# Side-chain changes in a nanobody against a Roadblock/LAMTOR2 domain protein

The surface covered by this binder was a patch of beta strands and adjoining loops, with a little helix at its edge and a mix of hydrophobic, polar and charged side chains. It belonged to a Roadblock/LAMTOR2 domain-containing protein from Gammaproteobacteria, and the binder was a 119-residue nanobody (VHH).

Target sequence, possibly one domain of the full protein: MQLDDLKQKILTIANKEYPGVALIEFEDNKIVSLSEYDIEDVIKALTELQDNAFLINAIRIGTDQTVSFGHLEITAKGRSFLK

Starting nanobody: QVQLQESGGGLVQPGGSLRLSCAASGFTSSIWFMYWVRQAPEKGLEWVSTINLDDGSTYYKDSVKGRFTVSRDNAKNTLYLQMNSLKPEDAAQYYCATRAGGYLSRRYRGQGTQVTVSS

In silico complex, binder last:
Amino acid sequence: MQLDDLKQKILTIANKEYPGVALIEFEDNKIVSLSEYDIEDVIKALTELQDNAFLINAIRIGTDQTVSFGHLEITAKGRSFLK
Amino acid sequence: QVQLQESGGGLVQPGGSLRLSCAASGFTSSIWFMYWVRQAPEKGLEWVSTINLDDGSTYYKDSVKGRFTVSRDNAKNTLYLQMNSLKPEDAAQYYCATRAGGYLSRRYRGQGTQVTVSS
């Protein structure tokens, strides 16, 4: 998997708290630590990172397309891939 | 109308114990995680512990692991933080927090409860 700047920033944030977790916080319809990115881009990045097992418990998309955010919990795979 | 109310703080000596409570009300739908954060004077908010309400998984900051236990009572809609072997560095205002609702849902946090550790 190739990491763009957004995905690398997300994993870096999560890794800073390892073995704990980083919280996802919102302000003005933006995720605070990722405010330079559109929310749709962040949702896609979290989904892809989670689908590839770099993160867990980050995002949940319901059958009605409702998006819920959890936290940034980096996996061993995610830590190995982060440069 | 969602509300969180922390209680159980106080003054203890090093090595002592406290149990914090967080009473939650007004939640009508899916709360995925609840968590404890703390803030010492002149410091930012620090994550302490998280519980996944779907599967019961618990998470702890390394410095509290083995000393703190997060748990919940579903019947009373209450979150607990059992704090044992308290150290001076644990002194802080403790808050419970959650996020409720769907897309871009609002984060909720109570007024907090003070934990003071002194010899």
């Amino acid at each position: 998997m190739q990491l763009d700047d957004l995905k690398q920033k997300i994993l870096t944030i999560a890794n800073k708290e390892y073995p704990g977790v980083a919280l996802i916080e919102f302000e003005d319809n933006k995720i605070v630590s990722l405010s330079e990115y559109d929310i749709e881009d962040v949702i896609k990045a979290l989904t892809e990172l989670q689908d590839n097992a770099f993160l867990i418990n980050a995002i949940r998309i319901g059958t009605d397309q409702t998006v819920s955010f959890g936290h940034l919990e980096i996996t061993a795979k995610g830590r190995s891939f982060l440069k | 109308q969602v509300q969180l109310q922390e209680s159980g703080g106080g003054l203890v000596q090093p090595g002592g114990s406290l149990r914090l409570s967080c009473a939650a009300s007004g939640f009508t739908s899916s709360i995925w995680f609840m968590y404890w954060v703390r803030q010492a004077p002149e410091k930012g908010l620090e994550w302490v512990s998280t519980i996944n309400l779907d599967d019961g998984s618990t998470y702890y900051k390394d410095s509290v692991k083995g000393r703190f236990t997060v748990s919940r009572d579903n019947a009373k809609n209450t979150l607990y933080l059992q704090m044992n072997s308290l150290k001076p560095e644990d002194a802080a205002q403790y808050y419970c927090a959650t996020r409720a609702g769907g897309y871009l849902s609002r984060r909720y946090r109570g007024q907090g409860t003070q934990v003071t550790v002194s010899s």

All structures here were modeled, so every effect on binding is a prediction rather than a measurement. Each step altered the parent sequence, meaning the best design up to that point. Residues are numbered sequentially along each chain, without an antibody numbering scheme.

## Step 1: F33L

F33L, in CDR1, performed about as well as the starting design in silico and was not kept. The phenylalanine had rested against target N57, G70 and H71, and leucine reached only N57 and G70. The backbone of binder S29 and S30 gained hydrogen bonds while binder L104 lost packing, so gains and losses may have balanced.

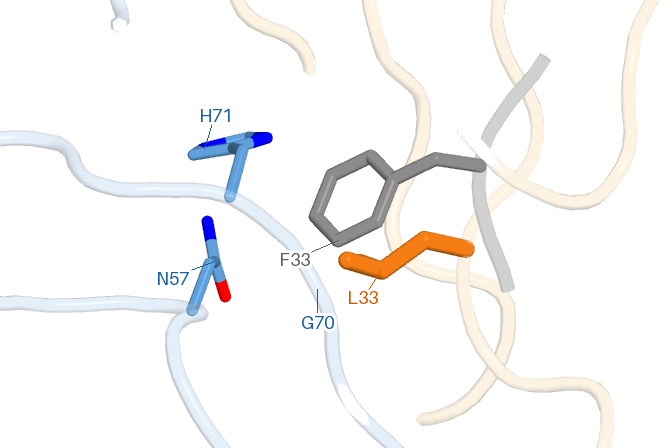
F33L beside target N57, G70 and H71, with the old side chain gray, the new one orange and target residues blue. Here and below, any dashes link polar atoms that lie close in one sampled model; some don't hold up in repeat predictions, and the text doesn't count them.

## Step 2: N52D

With N52D in CDR2, the design underperformed the parent sequence in silico. The asparagine had only grazed target N57, and the variant could not be placed reliably on the target. An extra negative charge near binder D54 may have been unfavorable, but the contacts did not explain the result.

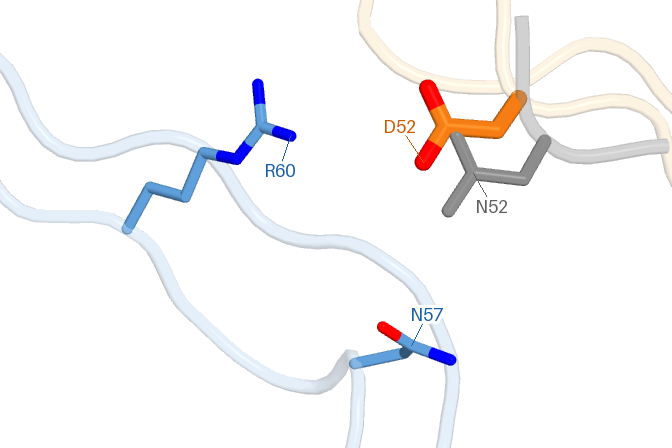
N52D shown with target N57 and R60.

## Step 3: D54S

D54S, another CDR2 change, also underperformed in silico. The aspartate had formed a salt bridge with target R60, which neutral serine cannot make. Losing that charge pair was the likely cost, although the variant gave no dependable pose to inspect.

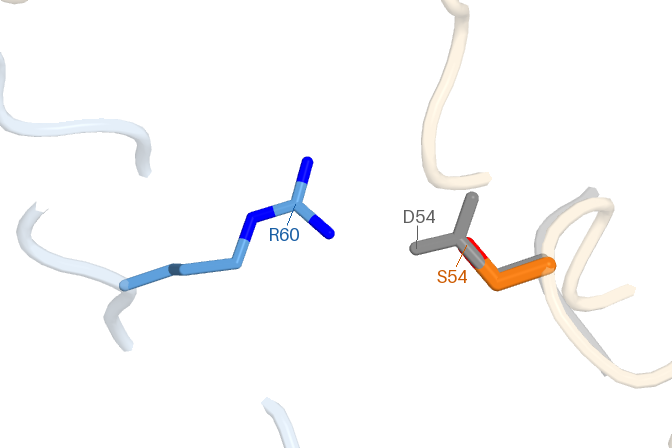
D54S shown with target R60.

## Step 4: T50H

The CDR2 change T50H outperformed the parent sequence in silico and was carried forward. Threonine had scarcely reached target V21 and H71, whereas the histidine ring packed against both. The larger side chain probably filled spare room between these loop residues, outweighing the lost contact between binder W47 and target L23.

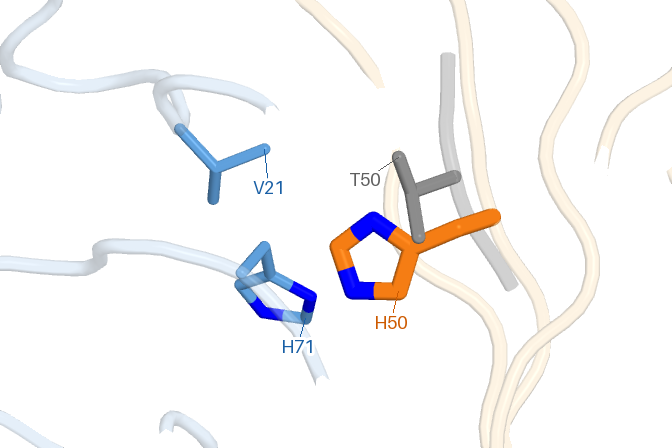
T50H alongside target V21 and H71.

## Step 5: F33Y

Adding a hydroxyl through F33Y left the design underperforming its new parent sequence in silico. Tyrosine kept the contacts with target N57, G70 and H71 and added a hydrogen bond to N57, while binder V37 picked up target L23. These contacts did not explain the decline. One possibility is that removing water from the hydroxyl cost more than its bond returned.

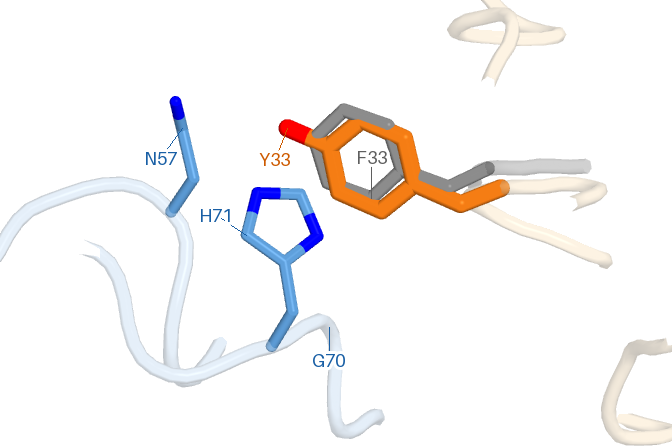
F33Y with target N57, G70 and H71.

## Step 6: W32Y/H50T

W32Y/H50T, a CDR1 change paired with a return to threonine in CDR2, underperformed by a wide margin in silico. The tryptophan had spread across target N57 to R60 and S68 to G70, and the histidine had touched target V21 and H71. No trustworthy pose emerged. Both side chains became smaller, and this step alone could not divide the damage between them.

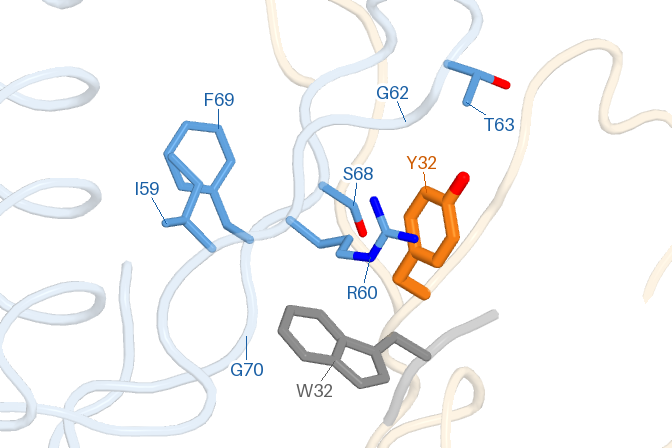
The W32Y change with target I59, R60, G62, T63, S68, F69 and G70.

## Step 7: R99H

R99H, in CDR3, greatly outperformed the parent sequence in silico and was kept alongside T50H. Arginine and histidine both hydrogen-bonded to the backbone of target I24 and leaned on target F69, so the visible differences lay elsewhere. Binder V37 and W47 gained packing against target L23, and binder G102 formed a main-chain hydrogen bond with target V67, although binder R107 lost its salt bridge to target E25. The more compact histidine may have let the two surfaces settle closer together.

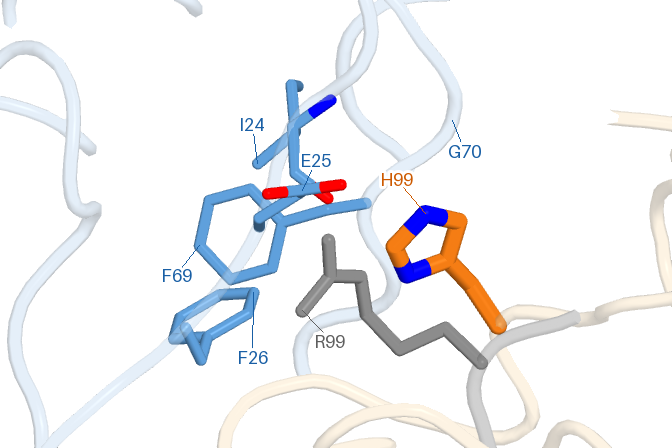
R99H among target I24, E25, F26, F69 and G70.

## Step 8: W32D

The W32D variant underperformed severely in silico. Aspartate traded the tryptophan's broad footprint for a salt bridge with target R60. Meanwhile binder D54 lost its own bridge to that arginine, and binder Y35 lost its bond to the backbone of target G70. The design appeared to have given up extensive packing merely to move an existing charge pair.

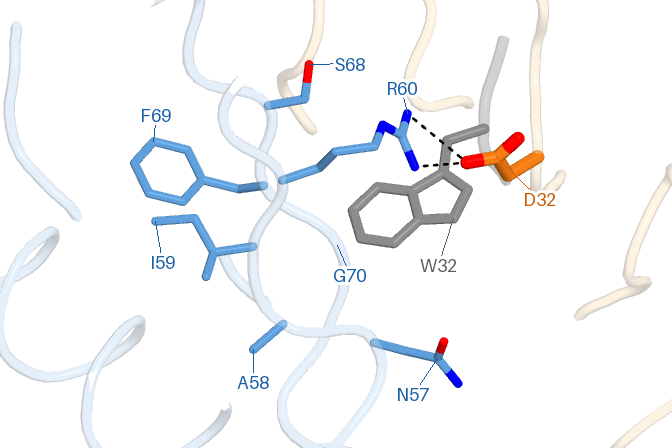
W32D with target N57 to R60 and S68 to G70.

## Step 9: W32F

In silico, W32F underperformed the parent sequence too. Of the tryptophan's partners, phenylalanine retained only target R60, and neighboring binder F33 lost touch with target G70. The decline was milder than with aspartate, suggesting that a plain ring supplied part of what the larger indole offered.

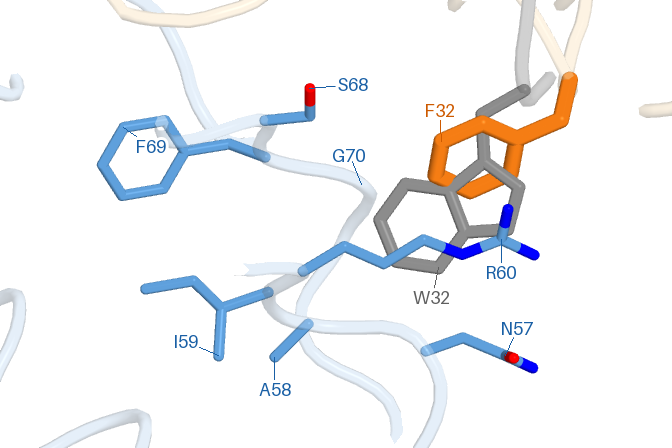
W32F with target N57 to R60 and S68 to G70.

## Step 10: Y35H

Y35H, in CDR1, heavily underperformed in silico. Tyrosine had packed against target L23 and H71 while hydrogen-bonding to H71 and the backbone of target G70. Histidine kept the L23 contact and the H71 bond but lost the rest, probably for lack of reach. The main-chain bond from binder G102 to target V67 disappeared as well.

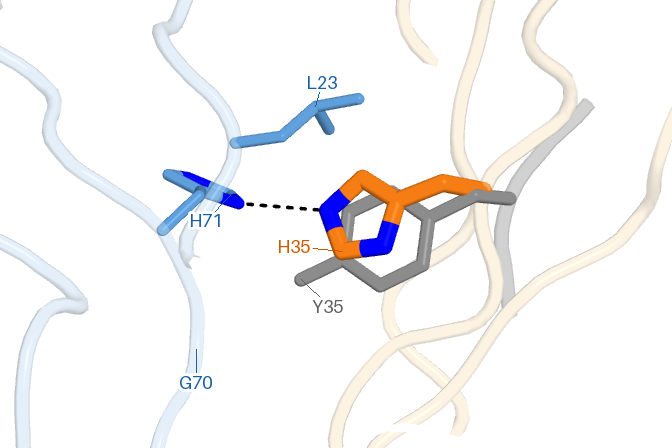
Y35H beside target L23, G70 and H71.

## Step 11: Y35I

An aliphatic replacement, Y35I, likewise underperformed by a large margin in silico. Isoleucine has no side-chain group for hydrogen bonding, and it made no lasting target contact. The nanobody shifted, with binder H50 leaving target V21 and bonding to target H71. Hydrophobicity alone seemed unable to substitute for the tyrosine.

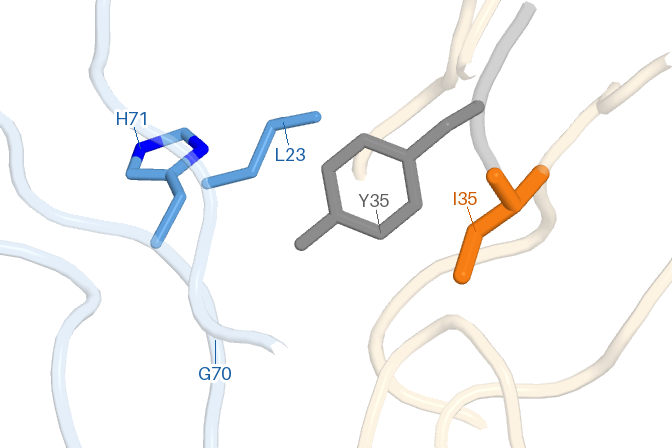
Y35I beside target L23, G70 and H71.

## Step 12: L104I/R107S

Together, the CDR3 changes L104I/R107S outperformed the parent sequence in silico, and both were carried forward. In the parent, binder L104 had no consistent partner and binder R107 only brushed target F26. Now the isoleucine nestled among the hydrophobic target residues F26, I43, V67 and F69, and the serine hydrogen-bonded to the F26 backbone.

Binder Y103 and S105 also formed main-chain bonds with target V67, replacing the one from binder G102, and binder H99 gained a bond to the backbone of target F69. Beta-branched isoleucine favors an extended backbone, which might have helped this strand-like pairing, but neither change was tested alone.

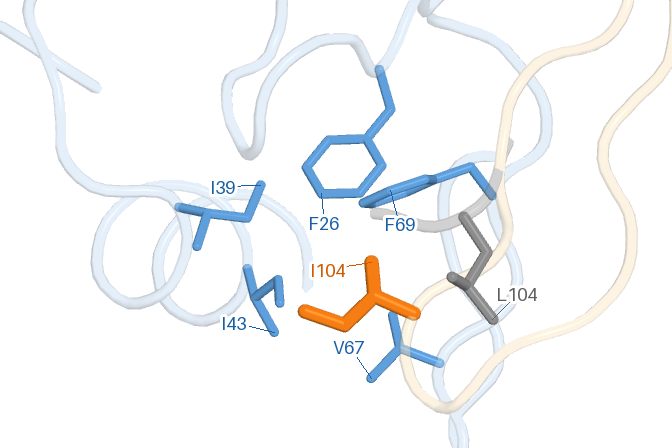
L104I with target F26, I39, I43, V67 and F69, the old binder laid onto the new pose.

## Step 13: Y35N/S107V

Y35N/S107V sharply underperformed the updated parent sequence in silico. Neither new side chain held a steady contact, so the tyrosine's bonds to target G70 and H71 vanished along with the serine's bond to target F26. The pose moved, and binder framework residues V37 and W47 lost packing. Earlier results made Y35N a likely contributor, while the share of S107V stayed unknown.

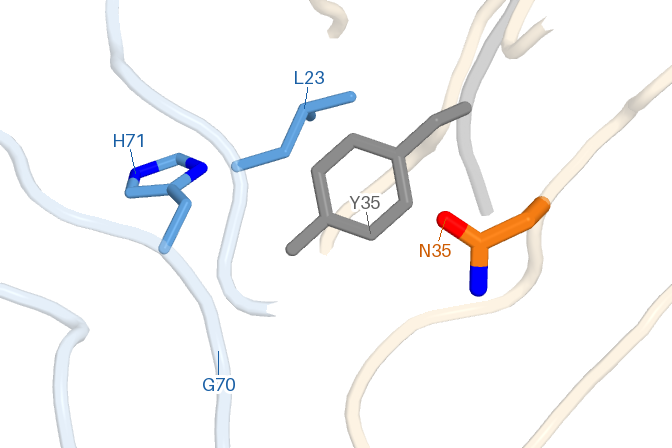
The Y35N change with target L23, G70 and H71.

## Step 14: H50T

On its own, the reversion H50T underperformed in silico. Histidine's packing against target V21 and H71 dwindled to a glancing touch. This mirrored step 4 and suggested that filling that space still mattered after CDR3 had changed.

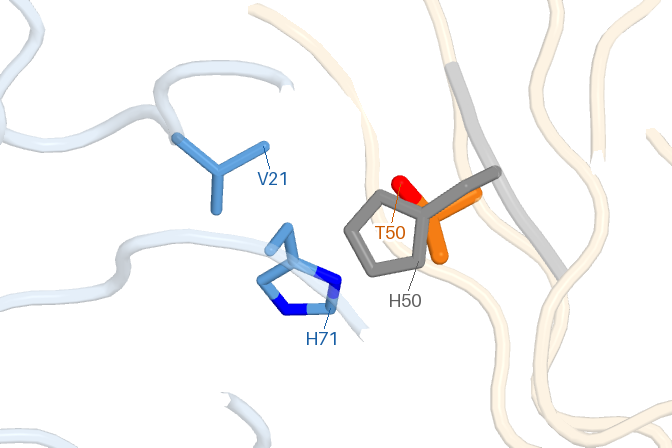
H50T alongside target V21 and H71.

## Step 15: Y35V

With Y35V, the design greatly underperformed in silico. Valine touched target L23 but replaced none of the tyrosine's interactions with target G70 and H71, and binder I104 lost target I43. Like isoleucine, it presumably lacked both the length and the polar tip for this site.

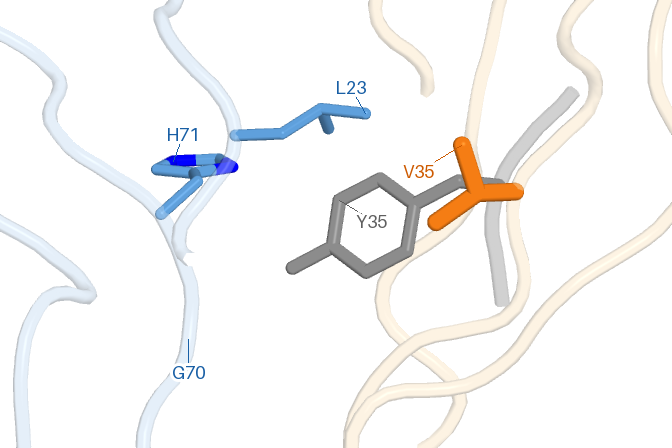
Y35V beside target L23, G70 and H71.

## Step 16: W32Y

W32Y, this time alone, underperformed the parent sequence by a wide margin in silico. Tyrosine lay against target I59, R60, S68 and F69 but missed N57, A58 and G70. The nanobody shifted, and binder H99 and Y103 lost their bonds to target F69 and V67, respectively. The tryptophan's shape may therefore have helped hold CDR3 in register too.

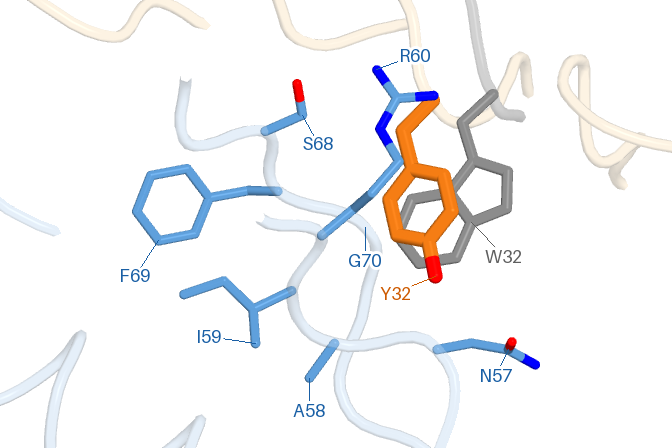
W32Y with target N57 to R60 and S68 to G70.

## Step 17: H99V

H99V roughly matched the parent sequence in silico, so histidine stayed. Valine gave up the bonds to the backbone of target I24 and F69 and packed against target F26 instead. Binder S105 gained packing on target F26 and F69, while binder Y103 and I104 lost contacts. Read with step 7, this hinted that avoiding arginine's length or charge mattered more than histidine's particular bonds.

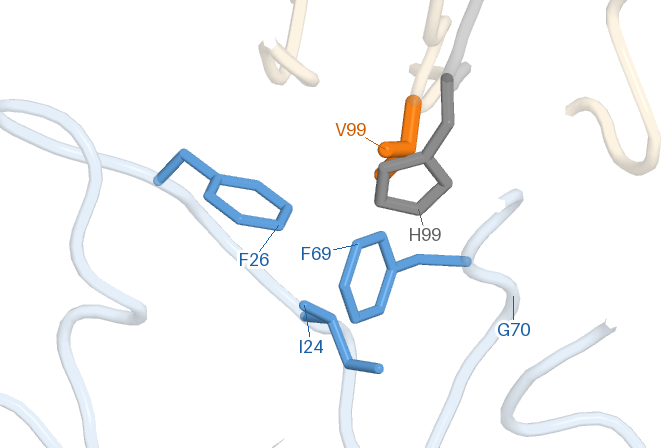
H99V among target I24, F26, F69 and G70.

## Step 18: Y35E

Introducing a charge with Y35E made the design underperform drastically in silico. Glutamate only skimmed target L23 and reproduced none of the tyrosine's interactions with target G70 and H71. A new bond from binder S105 to the backbone of target V67 did not compensate. A flexible carboxylate was probably a poor stand-in for a hydroxyl on a rigid ring.

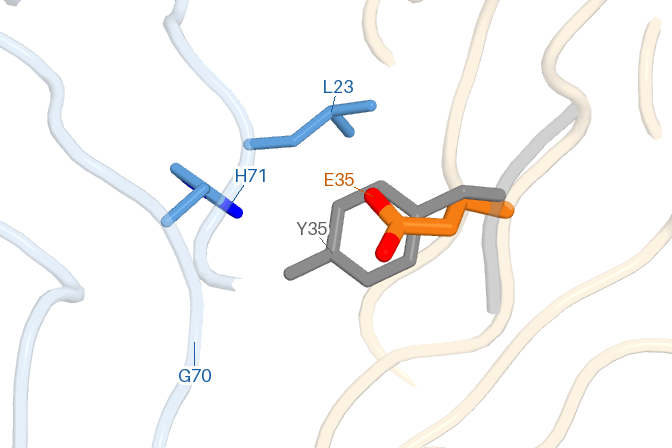
Y35E beside target L23, G70 and H71.

## Step 19: F33A/S107Y

The pair F33A/S107Y strongly underperformed in silico. Alanine lost the phenylalanine's contacts with target N57, G70 and H71. The new tyrosine lay along target E25, F26 and E27 and made a main-chain bond with F26, but binder R109 lost its salt bridge to E25 and binder I104 lost target I43. Either change could have been responsible.

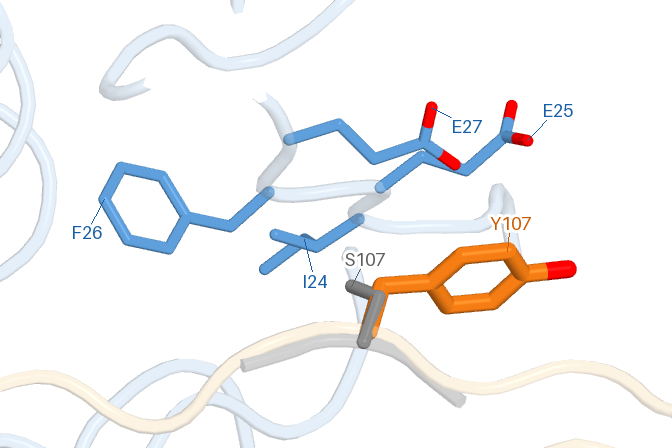
The S107Y change with target I24, E25, F26 and E27.

## The resulting design: T50H/R99H/L104I/R107S

The best design came from step 12. It far outperformed the starting nanobody in silico, and its interface was predicted with confidence.

Final sequence: QVQLQESGGGLVQPGGSLRLSCAASGFTSSIWFMYWVRQAPEKGLEWVSHINLDDGSTYYKDSVKGRFTVSRDNAKNTLYLQMNSLKPEDAAQYYCATHAGGYISRSYRGQGTQVTVSS

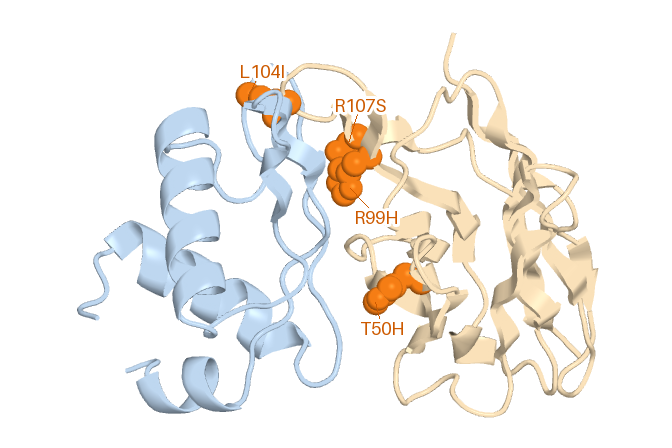
The final complex, with the target pale blue, the binder pale orange and side chains that differ from the start as orange spheres.

## What this target wants from a binder

In CDR1, the predictions favored specific aromatics: W32 to span the target surface around N57 to R60, F69 and G70, and Y35 to hydrogen-bond with target G70 and H71. Binder position 33 accepted phenylalanine or leucine. In CDR2, they favored histidine at 50 against target V21 and H71, and aspartate at 54 opposite target R60.

In CDR3, they favored a compact residue at 99, with histidine and valine about equal. They also favored I104 and S107 as a pair, which came with hydrophobic packing around target F26 and F69 and backbone pairing at target V67. The framework completed the modeled interface, with binder V37 and W47 on target L23 and binder R109 paired with target E25, though these positions were never varied.

The predictions disfavored every tested replacement of binder W32 or Y35, even aromatic ones, along with tyrosine at 33, threonine at 50, aspartate at 52, serine at 54 and arginine at 99.